Antibody design against an archaeal DUF4258 domain

This site asks a binder to cover a surface crowded with arginine, lysine and histidine, interspersed with hydrophobic side chains. Charged groups need partners when they leave water, while the nonpolar patches need a close fit. The target is a DUF4258 domain-containing protein from an uncultured archaeon, and the binder is an antibody Fv.

Target: MKIIFTNHAKVKFKILERHGFKITEDHIKETVENPASKTHGRKDRLIMQRPFDDTHMLRVICEVESNDNVKVIMFYPARRDRYEN

Starting design: VH: QVQLVQSGAEVKKPGSSVKVSCKASGGNFRNYLISWVRQAPGQGLEWMGGILVIRDTANYAQKFQGRVTITADESTSTAYMELSSLRSEDTAVYYCARENIGDDDYSDPLDGHPDIWGQGTTVTVSS VL: QSALTQPASVSASPGQSITISCTGTSSDIGRDNFVSWYQQHPGKAPKLLIFDVSKRPSGVSHRFSGSKSGNTASLTISGLQAEDEADYYCSSFDSKVEVVFGTGTKVTVL

Computed backbone of the complex, before any changes:
């Protein structure tokens, strides 16, 4: 599986880190390869989600291309609720 | 439609503080990075700092470190910028701006850039 | 301290094209493809025209285009119209990932 990042995604890692989210490419890869939740979004996109820490999930929106390539369209931290999904 | 509405104009004395509010509507406030940008009369734009609402973490431009405090209240969808120890050179229009850090429908790829701005708040610092 | 350098003013007649330069360093403009352009009419908030060097938000005219070469970004306004008379600012991130704005360019439509 090859995960493809846009230039926009690469800069976003730096922005989030400045605000206390040290989200790395490895975190994205783990979420895509071993999601805790996988649902379908618009435009045949996949929404994959995995706990990041005690308070936040990592949410990854991607498109699966041929040859197991996965293009990351968007990723962002989402609020984790202990009593809800 | 996403809107940011700021509090009204303020006239302040040197040495005092000002707190400007920025209320968001029409979107998901917790997914915002709210930035504060000021513009002195006849001058350019100057970034002061911002807050990542979902983490409740603020970051400040080095120039303003120690004088500015940026906060957010999710219950009212409102961000605040407080500038202390005001001087005459702090006379400016203060803007808030929203950066949407993400959503499930990336049809609008403005993530990481301020795309929606408040109307501005004029702060005048005079004796 | 390290504002991006823009020309103070540019003017042209309606229908002409203009290009506004935004010069920084290898630590900001030259580091990443994270360049934005904003339009500001008098008394109004800035409006985003271009992000990620060359991308237009929905609703922004195709007359606006952006590019970058080395440490210089460029905004081109083609088919100049009266409503394009405004101030224009570029923006990027510096080495500390702080937002930095350009010095601003006043565009006058003759």
């Amino acid at each position: 599986m090859k995960i493809i990042f846009t230039n926009h995604a690469k800069v976003k890692f730096k922005i989030l880190e400045r605000h206390g989210f040290k989200i790395t490419e490895d975190h994205i890869k783990e979420t895509v390869e071993n999601p805790a939740s996988k649902t379908h979004g618009r435009k045949d996109r996949l929404i994959m989600q995995r706990p990041f820490d005690d308070t936040h999930m990592l949410r990854v929106i991607c498109e699966v291309e041929s040859n197991d390539n996965v293009k990351v369209i968007m990723f962002y931290p989402a609020r984790r609720d202990r009593y809800e999904n | 439609q996403v809107q940011l509405v700021q509090s009204g104009a303020e006239v302040k004395k040197p040495g005092s503080s000002v707190k400007v509010s920025c209320k968001a509507s029409g979107g998901n406030f917790r997914n915002y990075l709210i930035s504060w940008v000021r513009q002195a009369p006849g001058q350019g734009l100057e970034w002061m700092g911002g807050i990542l609402v979902i983490r409740d973490t603020a970051n400040y431009a080095q120039k303003f470190q120690g004088r500015v405090t940026i906060t957010a209240d999710e219950s009212t969808s409102t961000a605040y910028m407080e500038l202390s120890s005001l001087r005459s050179e702090d006379t400016a229009v203060y803007y808030c701006a929203r950066e949407n850090i993400g959503d499930d429908d990336y049809s609008d790829p403005l993530d990481g850039h301020p795309d929606i701005w408040g109307q501005g708040t004029t702060v005048t610092v005079s004796s | 301290q390290s504002a991006l350098t823009q020309p103070a003013s540019v003017s042209a007649s309606p229908g002409q094209s203009i290009t506004i330069s935004c010069t920084g360093t290898s630590s900001d403009i030259g580091r990443d493809n994270f360049v934005s352009w904003y339009q500001q009419h008098p008394g109004k908030a800035p409006k985003l025209l271009i992000f990620d060097v060359s991308k237009r938000p929905s609703g922004v005219s195709h007359r606006f285009s952006g590019s970058k070469s080395g440490n210089t970004a460029s905004l081109t306004i083609s088919g100049l119209q009266a409503e394009d008379e405004a101030d224009y600012y570029c923006s990027s991130f510096d080495s500390k990932v702080e937002v930095v704005f350009g010095t601003g360019t006043k565009v006058t439509v003759l």

All structures are computed, and each reported effect rests on a prediction of the interface, not on measurement. Binder residues are marked HC (heavy chain) or LC (light chain), and unmarked residues belong to the target. Numbering is sequential along each chain rather than following an antibody scheme. Each step modifies the best design so far and is compared with it.

1. Changing HC valine 53 to lysine and LC phenylalanine 93 to lysine is expected to hurt. LC Phe93, in CDR-L3, lies against Val11 and Ile15, whereas lysine only grazes Ile15. HC Lys53, in CDR-H2, finds no lasting partner, and the pose shifts, pulling HC Ile54 off Arg79. Added positive charge probably suits this basic site poorly. Neither substitution is kept.

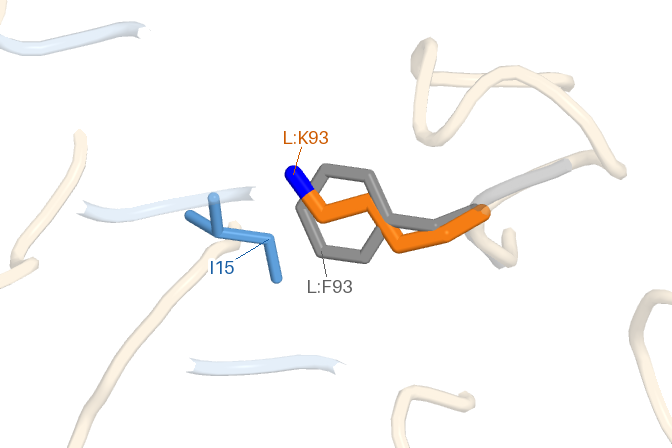
LC phenylalanine 93 to lysine beside Ile15, with the old side chain gray, the new one orange and target residues blue. In every panel, a dashed line is a polar contact in that particular model; only those that persist from model to model count as bonds in the text.

2. With HC leucine 52 to aspartate and HC aspartate 103 to leucine, computed binding goes down sharply. HC Leu52 covers His19 and Phe21, while HC Asp103, in CDR-H3, brushes Ile61, Met74 and Tyr76. The variant has no reliable pose. Burying a carboxylate against Phe21 is a plausible cause, but either substitution could be responsible, and both are dropped.

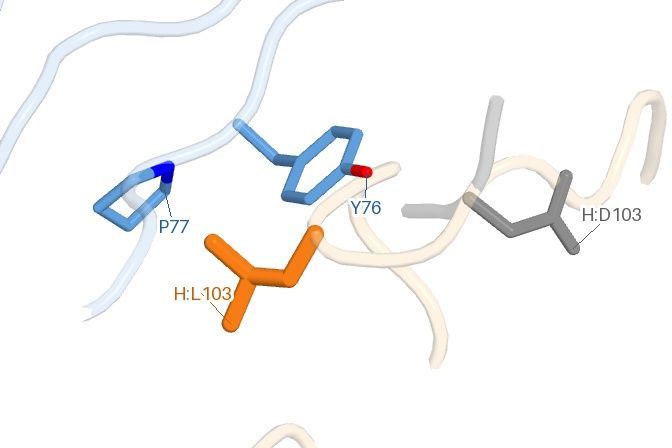
HC aspartate 103 to leucine near Tyr76 and Pro77, overlaid on the earlier pose.

3. Substituting HC aspartate 105 to glutamate and LC glutamate 98 to serine is expected to reduce affinity. HC Glu105 reaches Ile47 but trades the salt bridge to Arg42 for a backbone hydrogen bond. LC Ser98 gives up the salt bridge to Arg18, and HC Asp104 loses its own to Arg59. The loss of charge pairing likely explains the result, and the starting design stays.

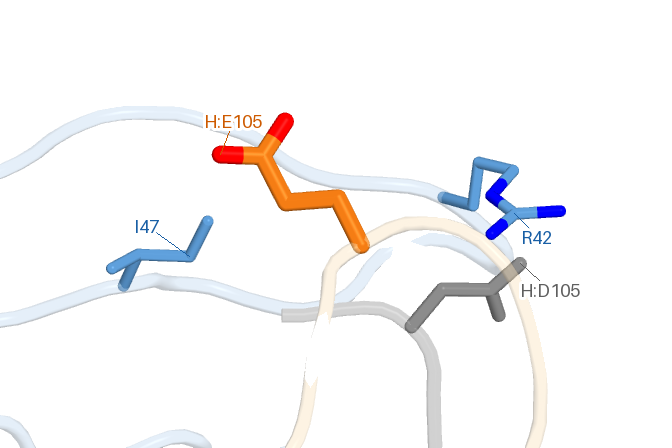
HC aspartate 105 to glutamate, with Arg42 and Ile47.

4. HC arginine 30 to phenylalanine, together with HC threonine 57 to valine, leaves computed binding about the same. In CDR-H1, phenylalanine replaces a repulsive approach to Arg79 with nonpolar contact. HC Val57 rests on His19 and Gly20 but loses threonine's hydrogen bonds to His19. Gains and losses may cancel, and the pair is not adopted.

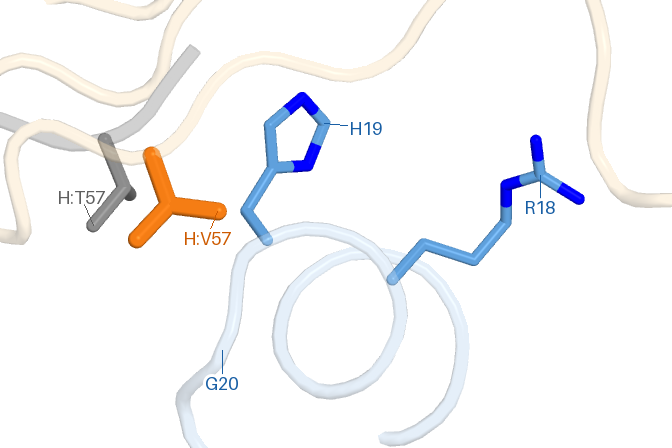
HC threonine 57 to valine, with Arg18, His19 and Gly20.

5. Little change in affinity is predicted for HC isoleucine 101 to arginine with HC aspartate 105 to asparagine. HC Ile101 touches Pro77 and hydrogen-bonds to Lys12 through its backbone; arginine instead lies against the like-charged Arg79. HC Asn105 lets go of Arg42, and the pose shifts. The contacts do not explain why this costs so little. Neither substitution carries forward.

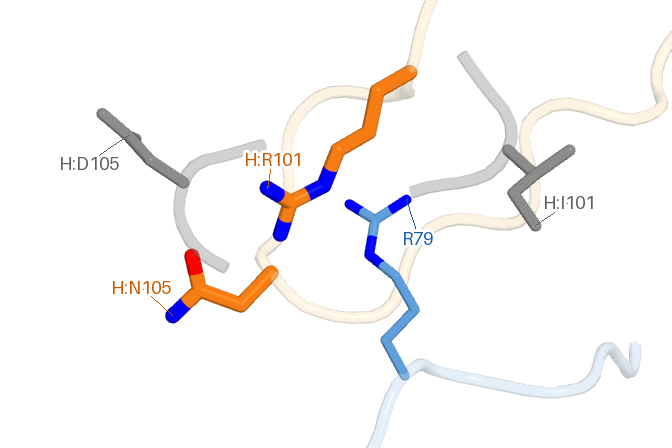
HC isoleucine 101 to arginine and HC aspartate 105 to asparagine, with Arg79.

6. The pair HC glycine 50 to leucine and HC glycine 112 to arginine is expected to be roughly neutral. Leucine turns a glancing CDR-H2 contact with His19 into real packing, while arginine loses glycine's faint contacts with His8 and Ile15. The binder shifts and HC Ile54 loses its bonds to His56 and Arg79, perhaps offsetting the new packing. Both glycines stay.

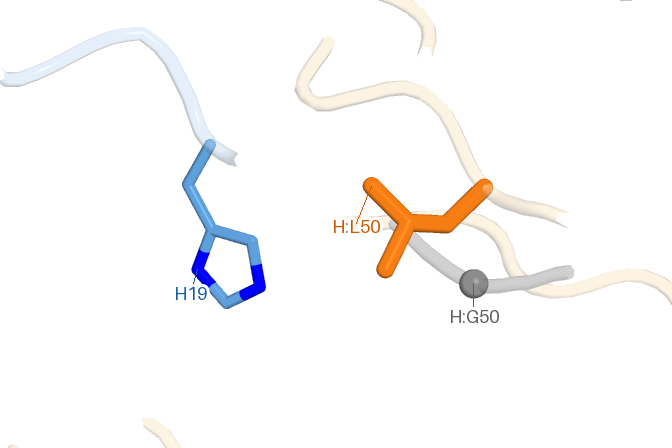
HC glycine 50 to leucine beside His19.

7. Introducing HC arginine 55 to tyrosine and HC tyrosine 106 to glycine is predicted to destabilize the complex severely. HC Tyr55 keeps Phe21 and reaches Pro77, but forfeits arginine's bonds to the Gly20 backbone and to target Asp53. HC Gly106 gains a backbone hydrogen bond to Arg45 yet has no side chain to cover Met74. Nearby, HC Leu52 leaves Phe21 and HC Ile54 loses its backbone bonds, suggesting a disturbed CDR-H2. The pair is discarded.

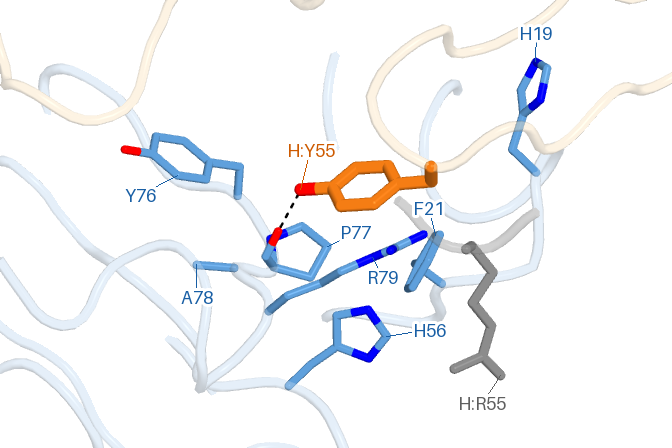
HC arginine 55 to tyrosine amid His19, Phe21, His56 and Pro77.

8. Changing HC leucine 33 to valine and HC tyrosine 106 to methionine is expected to enhance affinity. The smaller valine, in CDR-H1, still meets His19. Methionine keeps the contact with Met74 and adds a backbone hydrogen bond to Arg45. His19 exchanges HC Thr57 for HC Asn59 as its hydrogen-bond partner. A flexible side chain may let CDR-H3 settle without uncovering Met74, though the two effects cannot be separated. This becomes the best design so far.

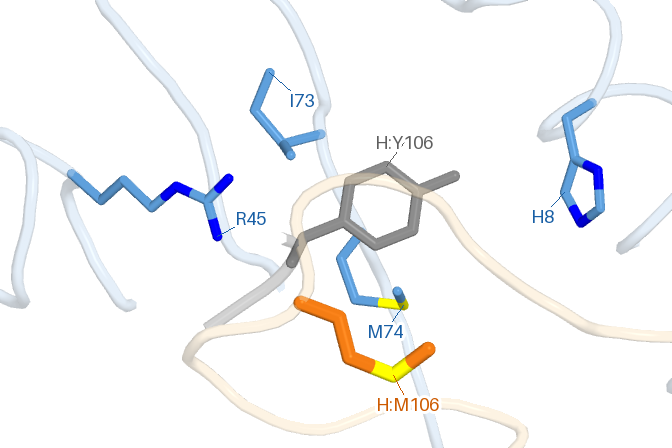
HC tyrosine 106 to methionine, with His8, Arg45, Ile73 and Met74.

9. Computed binding goes down steeply with HC aspartate 103 to proline and HC aspartate 104 to phenylalanine. Proline gains packing on Met74 and Tyr76. However, HC Asp104 forms a salt bridge with Arg59, hydrogen-bonds to Arg45 and Tyr76, and touches Ile47, and phenylalanine keeps none of this. The pose shifts, and losing that polar network is the likeliest cause. Both aspartates are retained.

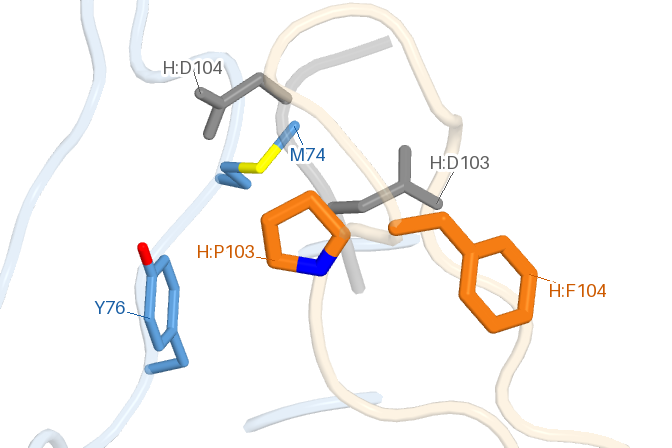
HC aspartate 104 to phenylalanine and HC aspartate 103 to proline, with Met74 and Tyr76.

10. The combination of HC leucine 52 to isoleucine and LC phenylalanine 93 to leucine is predicted to stabilize the complex. Both keep their hydrophobic partners: His19 and Phe21 for HC Ile52, and Ile15 for LC Leu93. The gains appear in CDR-H3, where HC Asp105 and HC Ser107 hydrogen-bond to Arg45 and HC Asp111 meets Ile15. The reshaped side chains may seat the binder better. Both join the best design so far.

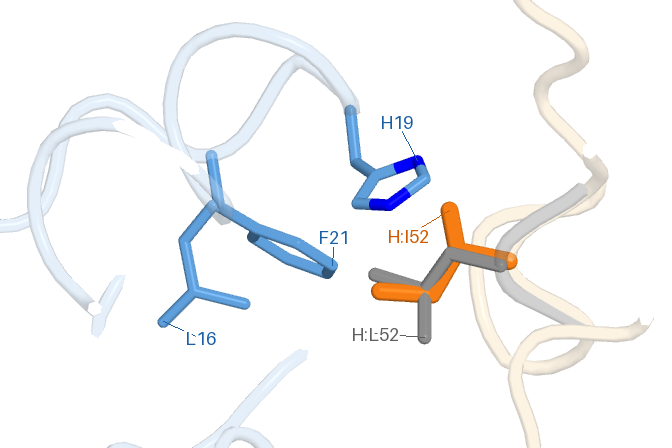
HC leucine 52 to isoleucine, with Leu16, His19 and Phe21.

11. With HC arginine 30 to tyrosine and HC aspartate 104 to glutamate, predicted affinity is essentially unchanged. Tyrosine removes a positive charge near Arg79 and Arg82 and hydrogen-bonds to Arg82. Glutamate preserves the Arg59 salt bridge and the Ile47 contact, but CDR-H3 loses hydrogen bonds to Arg45. The longer acid appears tolerated in this pairing, and neither substitution is taken up.

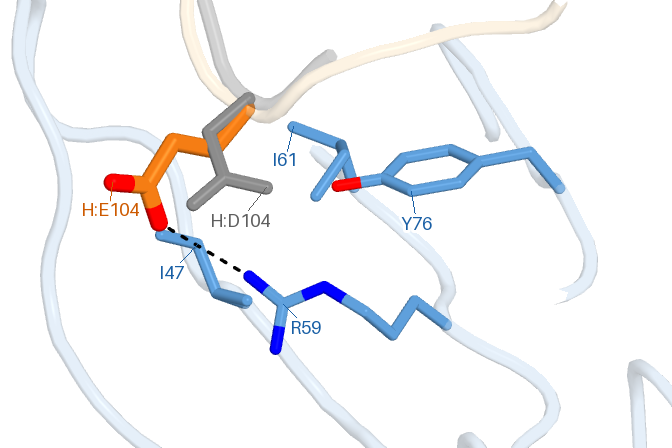
HC aspartate 104 to glutamate, with Ile47, Arg59, Ile61 and Tyr76.

12. HC asparagine 59 to tyrosine plus LC leucine 93 to valine is expected to hurt badly. HC Asn59 sits against Arg18 and hydrogen-bonds to His19, while LC Leu93 covers Ile15. No dependable pose emerges for the variant. Tyrosine may crowd this helix or valine may fall short of it, and both are set aside.

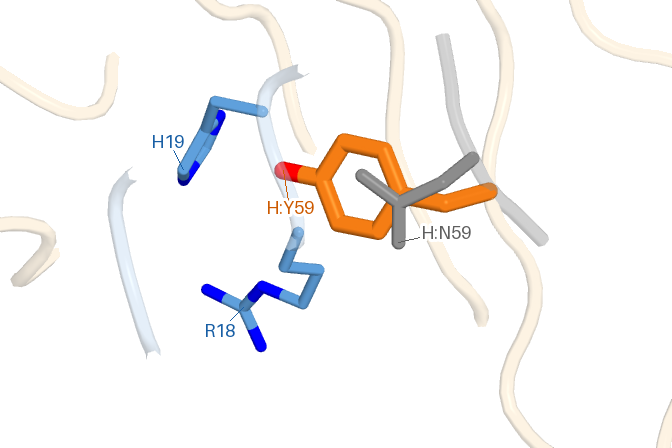
HC asparagine 59 to tyrosine beside Arg18 and His19.

13. Substituting HC isoleucine 54 to asparagine and HC aspartate 103 to methionine is expected to reduce affinity greatly. HC Ile54 nestles among Phe21, His56, Pro77, Ala78 and Arg79, but asparagine retains only a backbone hydrogen bond to Arg79. Methionine reaches Pro77 as the pose shifts and HC Asp104 leaves Arg45 and Ile47. A polar amide probably cannot replace so much nonpolar packing. The best design so far stands.

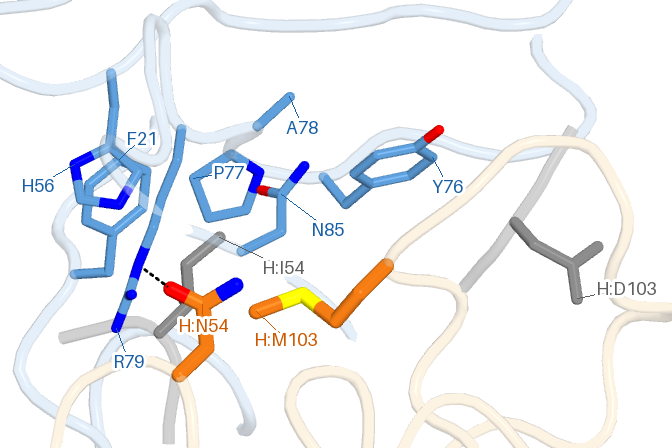
HC isoleucine 54 to asparagine and HC aspartate 103 to methionine, with Phe21, His56, Pro77 and Arg79.

14. A large drop in computed binding follows HC glycine 102 to serine with LC aspartate 32 to leucine. HC Gly102 skims Met74 and Tyr76, and LC Asp32, in CDR-L1, touches Val11 and pairs with Lys14. The variant's placement is too uncertain to assign contacts. Leucine cannot form that salt bridge, and serine may strain CDR-H3. Neither is kept.

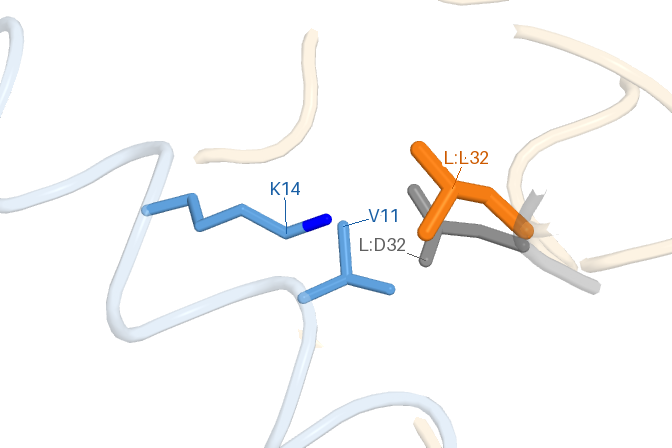
LC aspartate 32 to leucine near Val11 and Lys14, overlaid on the earlier pose.

15. Changing HC glycine 102 to lysine and HC aspartate 105 to glutamate is predicted to destabilize the complex strongly. The original residues lie lightly against Met74 and Tyr76 and hydrogen-bond to Arg45, respectively, and the variant again lacks a trustworthy pose. Both replacements of HC Gly102 share this result, hinting that the loop needs glycine's small size or flexibility, although neither is tested alone. The pair is dropped.

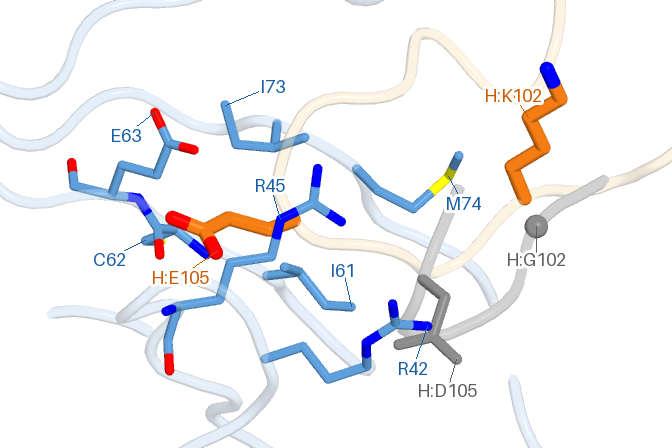
HC aspartate 105 to glutamate and HC glycine 102 to lysine near Arg42, Arg45, Ile61 and Met74, overlaid on the earlier pose.

The best design overall comes from step 10 and carries HC Val33, HC Ile52, HC Met106 and LC Leu93. Its interface is confidently modelled, and its computed binding is far better than that of the starting design.

Final design: VH: QVQLVQSGAEVKKPGSSVKVSCKASGGNFRNYVISWVRQAPGQGLEWMGGIIVIRDTANYAQKFQGRVTITADESTSTAYMELSSLRSEDTAVYYCARENIGDDDMSDPLDGHPDIWGQGTTVTVSS VL: QSALTQPASVSASPGQSITISCTGTSSDIGRDNFVSWYQQHPGKAPKLLIFDVSKRPSGVSHRFSGSKSGNTASLTISGLQAEDEADYYCSSLDSKVEVVFGTGTKVTVL

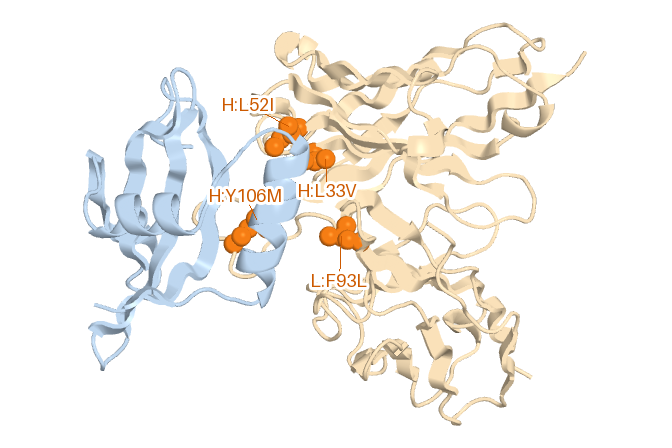
The final complex, with the target pale blue, the binder pale orange and side chains that differ from the start as orange spheres.

For this target, the predictions favor well-fitted hydrophobic side chains bordered by acidic ones. The nonpolar contacts come from HC Val33 and HC Ile52 at His19, HC Ile52 and HC Ile54 at Phe21, HC Met106 at Met74, and LC Leu93 at Ile15. Carboxylates answer the basic residues: HC Asp104 pairs with Arg59, HC Asp111 with Lys12, LC Asp32 with Lys14, LC Glu98 with Arg18, and framework HC Glu74 with Arg79. HC Arg55, HC Asn59 and the CDR-H3 backbone add hydrogen bonds to Gly20, His19 and Arg45.

Because every step pairs two substitutions, advice on single positions is an inference. The predictions argue against polar or charged side chains at HC 52, HC 54 and LC 93, and against removing the acids at HC 104, LC 32 and LC 98. They also disfavor any side chain at HC 102, hydrophobic replacements at HC 103, tyrosine at HC 55 or HC 59, and cutting back HC 106 to glycine or LC 93 to valine. The predicted gains here come from modest reshaping of hydrophobic residues already at the interface.